Researcher: What surface does this minibinder cover on its target, a DUF239 domain protein from Hologalegina?

Modeller: A stretch of strands and the neighbouring loops. One binder strand pairs with target strands on both sides, while two binder helices lie alongside. All structures and outcomes here are computed, not measured, with each substitution's effect inferred from the predicted interface.

Researcher: The target sequence is MIYHGAYAGIVGYDLSVQAKQYSMSYIWIESGSGTQLNSIKVGVGVYPTLYEDSQLRLIARWTADGFKRTGCYNVNCSGFVQVNNNQEYTLGSIARPTNSIGSTEKVATFIKIKQDRSTGHWWLLIQHESIHVGYWPKELFNHLTLGASKIRFGGQTHASPNTDSPPMGSGRLPKEKFENSSFMGALQIIDSQYNEVDVKPEDMKPYRDTNSDCYDLIYNGFEGRLYRQAFLYGGPRGRNCGI

The starting binder is MEFRWEEFDERDERLRELQREFAKLENELERQLEKVLDADEDDEDLEEERRKYREFRRRYGFFIVFASVSPSS

Modelled complex:
């Protein structure tokens, strides 16, 4: 199936991430594989090596060839075209406000990655499309120019072997309560006809590459009119999570 | 010809190189994971591919949880 975009509200938290680690919450848009991989990841995360602080920031990563000769984080290489004049609405901007554990009102960074039907460019839009951050030109890609074959939503972390893994999401394991765990909600794809539609429960395939005591992801389908399709995810700082 | 040594920042170039090399490891993680996810349960190589993926993840310290969109039809 061909996709022309994805959308999520990502509920972000302040996280204590060590200097050589990162903790990201992403939407993945991909086509191709190996040295033919075209990929855009966009979300919020803490990456102290990249920004010399532990602030939660808007972070993106792209490649047109599996990082053989192209691609980077944010605007650290030629590619992404920033169009918004407000410096608060750029890749690398601090994602505020963040949420508190236990609060019943949640704020999110609402991120849409959308291939424009007329130009083929891959746009980054935030705040329910009210803000155009910029775009990746279709000319960067050979596979994503035709649309995406793969969409994923989730978290990714890095820690050197034999060190504590960083927290993911809110730093709490998923529970069936949105007060304590991070979640992504309002999950949508843009289908082959350029229709923006909620993800279907039967189409969502969760995956975890660590034991559930470290990080987990729980998808129960429709979570009501506010969050709609949503999943909880994340987990605490831990040791030996990769075994 | 302009004098270029003040315009060059070797630290920035080194950082871009490190970020690119690190991103290759991230892509290789995802590639190995796709092999595991795409294999049939009775594929004779499935356990070997699972072993390779776990070893790669352990060696380089990457962890991932996600929900994939897979059309049901």
């Amino acid at each position: 199936m061909i996709y022309h975009g994805a959308y999520a509200g990502i509920v972000g938290y302040d996280l204590s991430v060590q200097a050589k680690q990162y903790s990201m919450s992403y939407i993945w848009i991909e086509s191709g594989s190996g040295t033919q991989l075209n990929s855009i990841k966009v979300g919020v995360g803490v990456y102290p090596t990249l920004y010399e602080d532990s602030q939660l920031r808007l972070i993106a990563r792209w490649t047109a060839d599996g990082f053989k000769r192209t691609g980077c984080y944010n605007v650290n290489c030629s590619g992404f075209v920033q169009v918004n004049n407000n410096q608060e609405y750029t890749l690398g901007s601090i994602a505020r406000p963040t949420n508190s554990i236990g609060s019943t009102e949640k704020v999110a960074t609402f991120i849409k990655i959308k291939q424009d039907r007329s130009t083929g460019h891959w746009w980054l839009l935030i705040q329910h499309e009210s803000i155009h951050v910029g775009y990746w030109p279709k000319e960067l890609f050979n596979h994503l120019t035709l649309g995406a074959s793969k969409i994923r939503f989730g978290g990714q972390t890095h820690a050197s072997p034999n060190t504590d893994s960083p927290p993911m999401g809110s730093g709490r394991l998923p529970k069936e309560k949105f007060e304590n765990s991070s979640f992504m909600g309002a999950l949508q794809i843009i289908d082959s006809q350029y229709n923006e539609v909620d993800v279907k429960p039967e189409d969502m395939k969760p995956y975890r590459d660590t034991n559930s005591d470290c990080y987990d992801l729980i998808y129960n389908g429709f979570e009501g009119r506010l969050y709609r399709q949503a999943f909880l995810y994340g987990g605490p700082r831990g040791r030996n999570c990769g075994i | 010809m302009e004098f270029r040594w003040e315009e060059f920042d070797e630290r920035d170039e080194r950082l871009r190189e490190l970020q690119r090399e690190f991103a290759k490891l991230e892509n290789e993680l995802e590639r190995q994971l796709e092999k595991v996810l795409d294999a049939d349960e009775d594929d004779e190589d499935l356990e070997e591919e699972r072993r390779k993926y776990r070893e790669f993840r352990r060696r380089y310290g990457f962890f991932i949880v996600f929900a994939s969109v897979s059309p049901s039809s």

Say we engineer Lys24→Arg, Phe63→Ser and Ser68→Gln into it. Gain, loss, or no real change?

Modeller: A predicted gain, and all three carry forward. Ser63 keeps its backbone hydrogen bond to target Thr157 and touches Tyr215, giving up phenylalanine's other packing. Gln68 retains a hydrogen bond to target Arg152 and adds packing there, while Arg24 has no steady contact in this model. None can be credited individually.

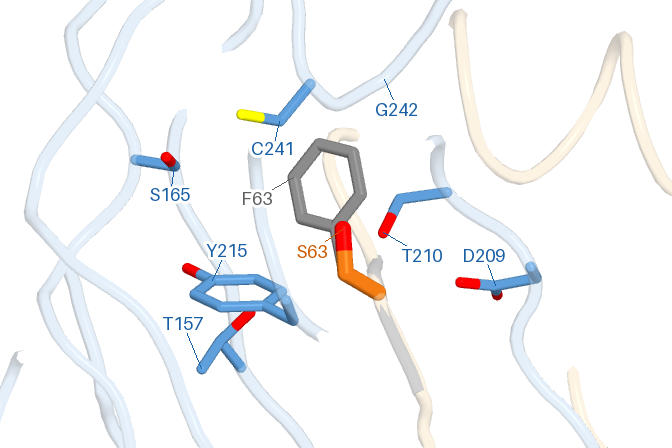
Phe63→Ser near target Thr157 and Tyr215, with the old side chain gray, the new one orange and target residues blue. The close-ups each come from a single predicted structure, whose polar contacts are dashed; some don't hold up in repeat predictions, and the text doesn't count them.

Researcher: Should I expect Glu26→Ile to boost binding?

Modeller: No, expect a decline from the best design so far. On the first helix, Glu26 hydrogen-bonds to target Tyr22 and Tyr73 and forms a salt bridge with Arg61. Isoleucine only packs against Tyr22 and His158, probably a poor trade for that polar network.

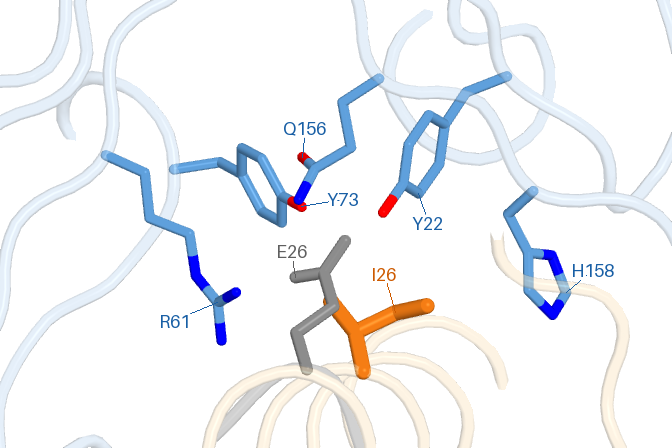
Glu26→Ile among target Tyr22, Arg61, Tyr73 and His158.

Researcher: Would Ile64→Gln with Ser70→Leu make the binder better?

Modeller: Probably not; it looks worse. Gln64, in the strand, keeps isoleucine's contacts with target Gln156 and Asp209. Just past the strand, Leu70 adds packing on target Asp203 and Met204, while binder Pro71 loses target Met1. The contacts offer no clear explanation.

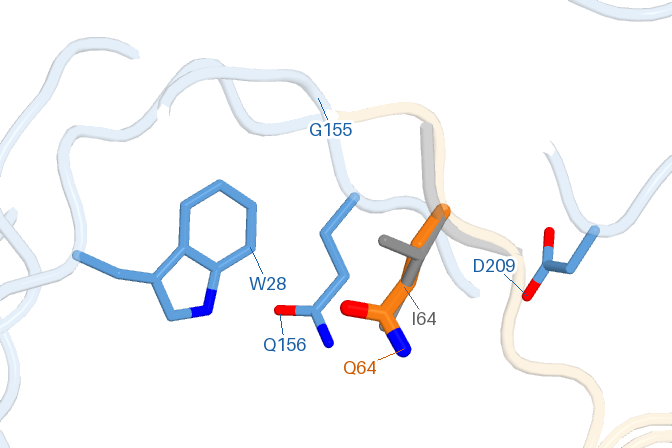
Ile64→Gln beside target Gln156 and Asp209.

Researcher: Is binding lost with Leu18→Tyr and Phe62→Asp?

Modeller: Yes, predicted binding declines sharply. Tyr18 gives the first helix a new hydrogen bond to target Tyr47, but Asp62 trades packing on target His158 for a hydrogen bond to Gln156. Replacing a ring with a charge at the strand's entrance may be costly, though either substitution could be responsible.

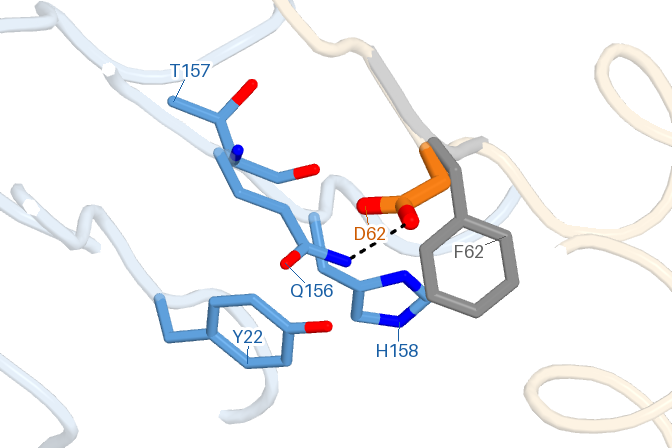
Phe62→Asp near target Gln156 and His158.

Researcher: Sort Ala23→Glu, Leu29→Met and Arg58→His, together, into one bin: stronger binder, weaker binder, or no change.

Modeller: Weaker binder, by prediction. Like the alanine, Glu23 only grazes the target, and Met29 just reaches target Gln156. His58, on the second helix, adds a hydrogen bond to the backbone of target Gly242. Binder Glu30 loses its hydrogen bond to target Trp28, but no single cause stands out.

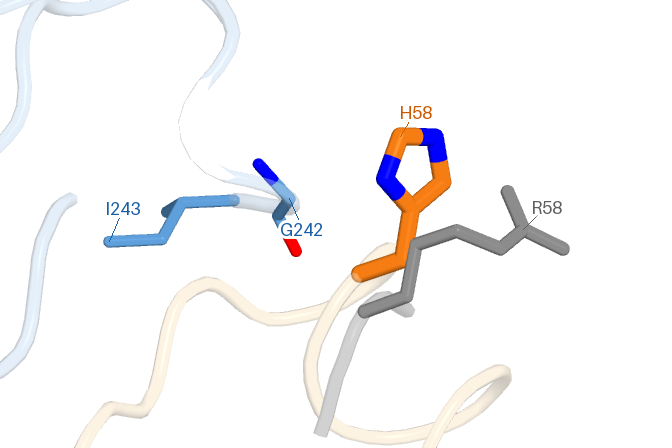
Arg58→His beside target Gly242 and Ile243.

Researcher: How do Gly61→Leu, Ala67→Gly and Pro71→Asn alter the interaction?

Modeller: The modelled interaction is greatly diminished, and the binder has no reliable placement, so I can only reason from the old contacts. Gly61 pairs with target Ala159 where the chain enters the strand, and leucine may not suit that turn. Gly67 removes the methyl that touches target Leu217 and Phe231, and Asn71 replaces a ring resting on target Met1 and Tyr3.

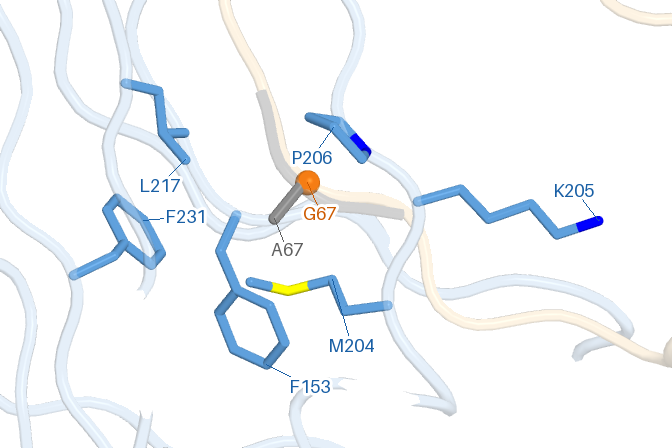
Ala67→Gly near target Phe153, Leu217 and Phe231.

Researcher: Say we introduce Leu33→Phe, Glu34→Leu and Phe66→Leu. Gain, loss, or no real change?

Modeller: A predicted loss. Phe33 only brushes target Tyr207, against which leucine packs, and Leu34 gives up a salt bridge to target Lys150. Leu66 keeps the strand's contacts with target Arg152 and Tyr207. The two helix substitutions are plausible causes, but neither is isolated.

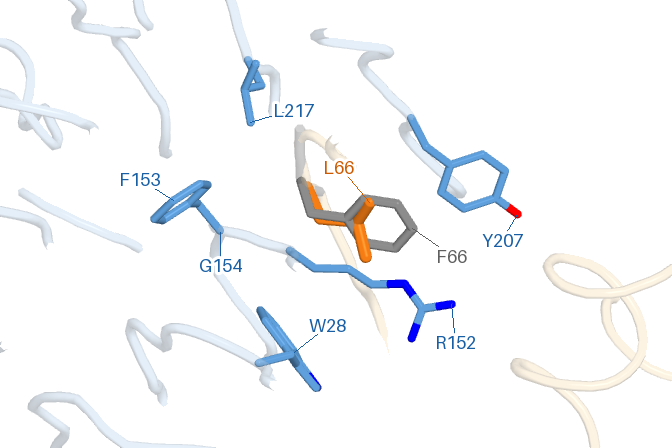
Phe66→Leu near target Arg152 and Tyr207.

Researcher: Should I expect Trp5→Asp to boost binding?

Modeller: Yes, a boost is likely, and Asp5 joins the best design so far. Neither residue makes steady target contact from this loop near the binder's N-terminus, and only small shifts appear elsewhere. The contacts leave the gain unexplained.

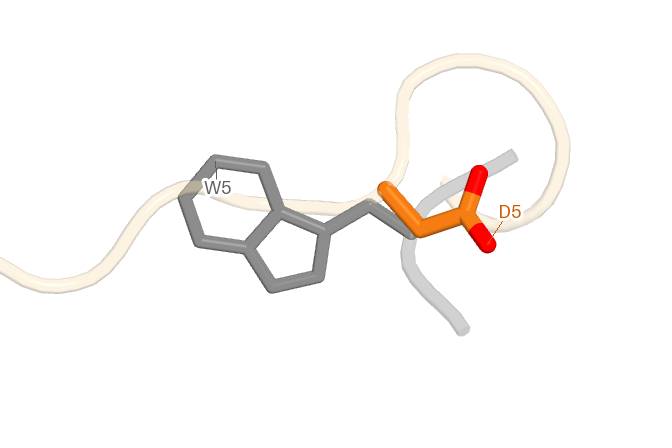
Trp5→Asp, with the old binder laid onto the new pose and no target residue close enough to draw.

Researcher: Would Ala23→Leu with Ala67→Leu make the binder better?

Modeller: Probably, yes, and both carry forward. On the helix, Leu23 extends alanine's contact with target Phe67 to Arg61, Cys72 and Tyr73. On the strand, Leu67 keeps its backbone pairing with target Phe153 and packing on Leu217 and Phe231, and adds Met204, Pro206 and Tyr219. Both seem to fill space that alanine leaves empty, though their shares are unknown.

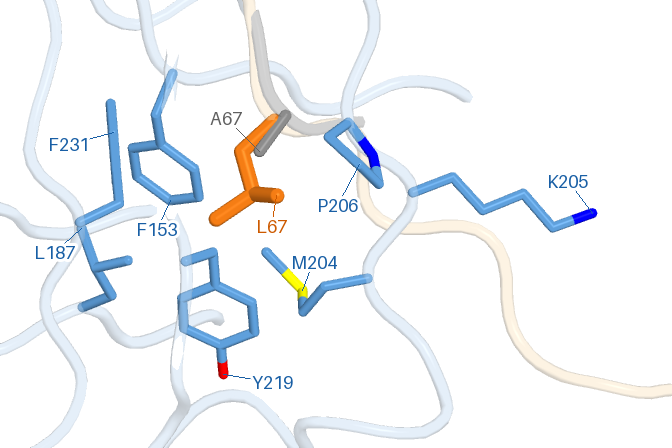
Ala67→Leu among target Phe153, Met204, Pro206, Tyr219 and Phe231.

Researcher: Is binding lost with Glu2→Gly and Val69→Leu?

Modeller: No, it's predicted to be preserved, and the best design so far stands. Position 2 has no steady target contact either way. Leu69 keeps valine's packing on target Tyr3, Ile151 and Met204 and adds Ile189, so this hydrophobic site appears to accept either residue.

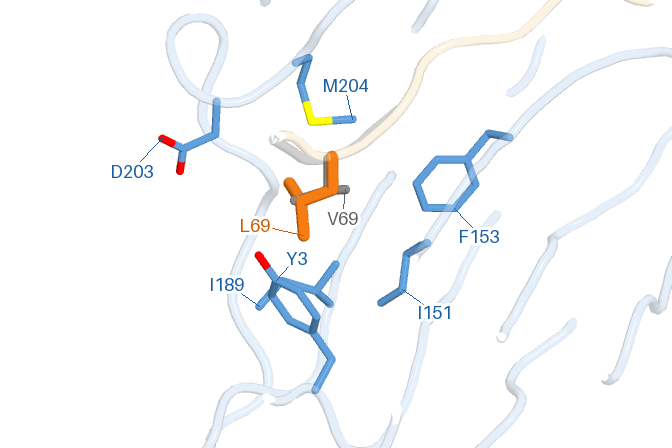
Val69→Leu among target Tyr3, Ile151, Ile189 and Met204.

Researcher: Where do Arg20→Met, Leu23→Gln and Ser63→Pro fall: stronger, weaker, or no change?

Modeller: A much weaker binder is predicted. Met20 loses arginine's hydrogen bond to the backbone of target Gly71. Gln23 hydrogen-bonds to target Arg61 and Tyr73 but no longer packs on Cys72. Pro63 keeps serine's contacts, although proline lacks a backbone NH and may strain a paired strand. Any of the three could contribute.

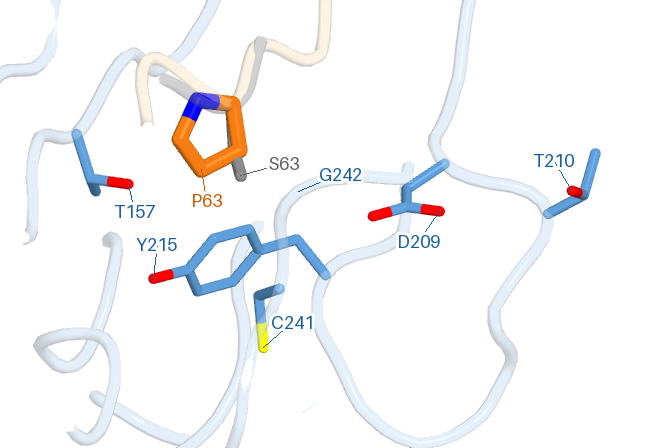
Ser63→Pro near target Thr157 and Tyr215.

Researcher: How does Glu7→Lys alter the interaction?

Modeller: It leaves the modelled interaction essentially unaltered and isn't kept. Neither side chain steadily touches the target from the start of the first helix, which probably explains why reversing the charge matters so little.

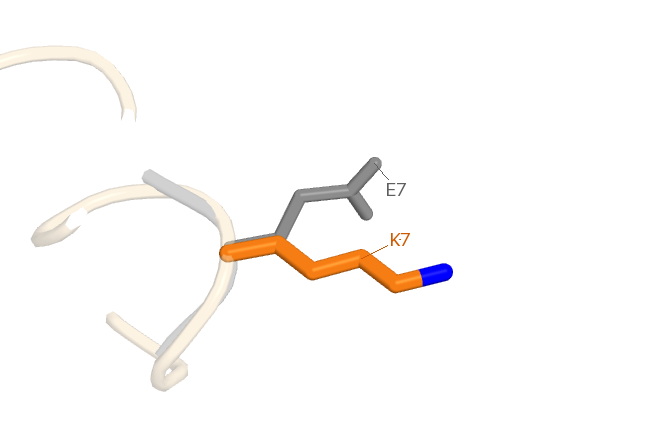
Glu7→Lys, with no target residue close enough to draw.

Researcher: Say we combine Glu26→Gly, Arg58→Ile and Ser63→Thr. Gain, loss, or no real change?

Modeller: A large predicted loss. Gly26 gives up every link to target Tyr22, Arg61 and Tyr73, and glycine also tends to destabilize helices. Ile58 adds packing on target Gly242, and Thr63 on Thr210. Position 26 is my main suspect, since isoleucine there is harmful by itself.

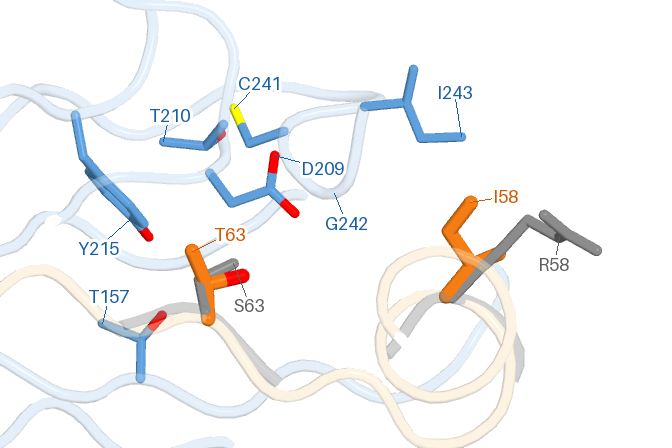
Ser63→Thr and Arg58→Ile near target Thr210, Tyr215, Gly242 and Ile243.

Researcher: Should I expect Gln19→Ile with Ile64→Gln to boost binding?

Modeller: No, expect no real change; neither is kept. Ile19 still packs on target Tyr73 but loses the hydrogen bond to its backbone. Gln64 again preserves isoleucine's contacts, including the backbone bonds to target Asp209. That hints that Ser70→Leu drives the decline in the earlier pairing, although the surrounding sequence differs.

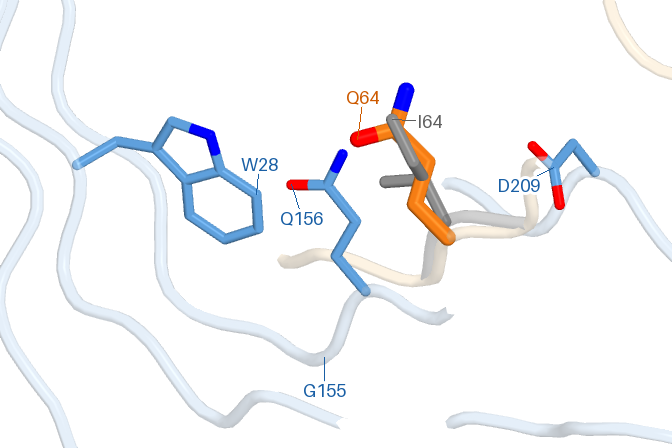
Ile64→Gln near target Trp28, Gln156 and Asp209.

Researcher: Would Leu33→Glu with Leu67→Phe make the binder better?

Modeller: Probably not; it looks far worse. Glu33 exchanges packing on target Tyr207 for a salt bridge with Arg152. Phe67 keeps leucine's contacts and also reaches target Lys205 and Ile218, which could mean crowding. Either an overfilled pocket or the lost helix packing might account for it.

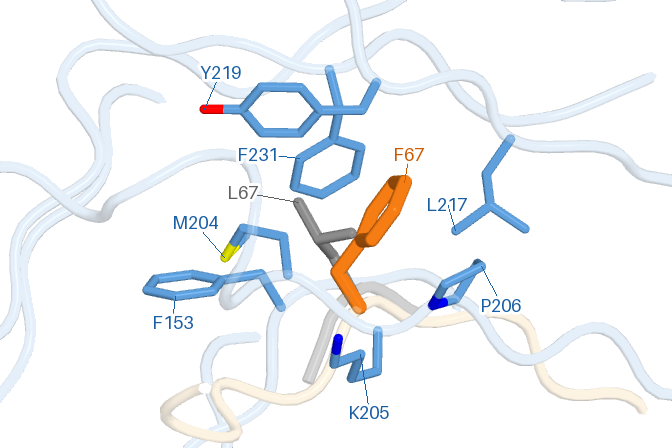
Leu67→Phe among target Met204, Lys205, Pro206, Leu217, Tyr219 and Phe231.

Researcher: Is binding lost with Glu30→Lys, Arg31→Leu and Phe62→Tyr?

Modeller: No, predicted binding is about the same, and none carries forward. Binder Glu30 bonds to target Trp28 and Lys41 but lies near the target's own Glu30. Lys30 forms a salt bridge with that glutamate but approaches target Lys150 and Arg152, so each charge meets both attraction and repulsion. Leu31 only skims target Gly34, where arginine packs. Tyr62 packs on target Gln156 instead of His158, suggesting that position can do without the histidine contact if it stays aromatic.

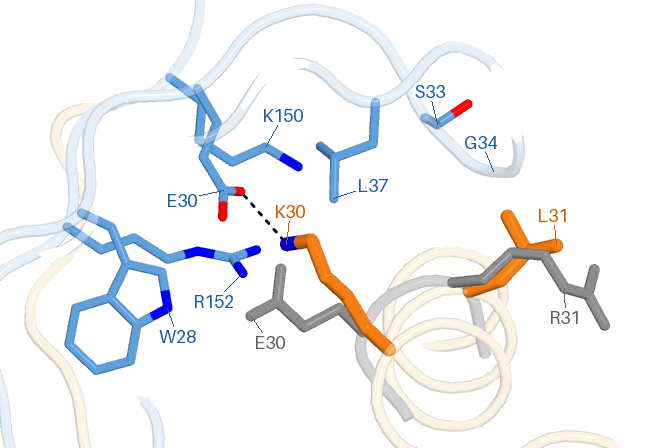
Glu30→Lys and Arg31→Leu near target Trp28, Glu30, Gly34, Lys150 and Arg152.

Researcher: Which design is best overall?

Modeller: The one carrying Trp5→Asp, Ala23→Leu, Lys24→Arg, Phe63→Ser, Ala67→Leu and Ser68→Gln. It is predicted to bind far better than the start, with a confidently modelled interface in which Arg24 hydrogen-bonds to the backbone of target Phe67 and Lys68.

Its sequence is MEFRDEEFDERDERLRELQREFLRLENELERQLEKVLDADEDDEDLEEERRKYREFRRRYGFSIVFLQVSPSS

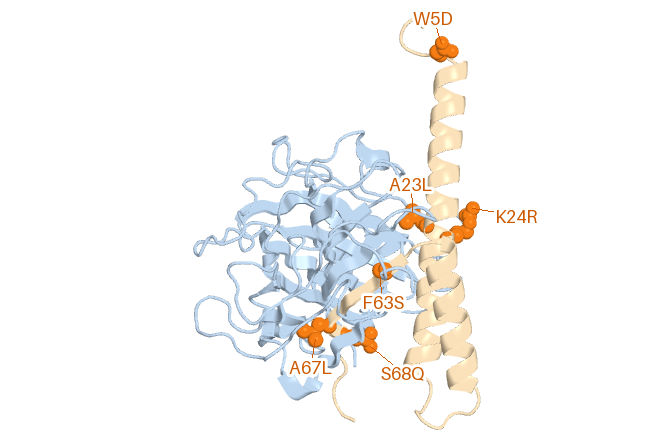
The whole final complex, with the target pale blue, the binder pale orange and side chains that differ from the start as orange spheres.

Researcher: So what does this target want from a binder?

Modeller: The predictions favor a strand, binder positions 62 to 69, whose backbone pairs with target residues 151 to 157 on one side and 205 to 209 on the other. It carries hydrophobic side chains toward the target: valine at 65, leucine at 67, and valine or leucine at 69. They also favor an aromatic residue at 62 and the combination of Ser63 and Gln68, while 64 appears to accept isoleucine or glutamine.

On the first helix, the clearest preference is glutamate at 26, facing target Tyr22, Arg61 and Tyr73. The favored design also has Leu23 against target Phe67, Leu33 against Tyr207, and Glu34 beside Lys150 and Arg152. Away from the interface, aspartate does better than tryptophan at 5.

The predictions argue against stripping the carboxylate from 26. More tentatively, since these come in groups, they disfavor leucine at 61 or 70, aspartate at 62, proline at 63, glycine or phenylalanine at 67, and replacing Leu33.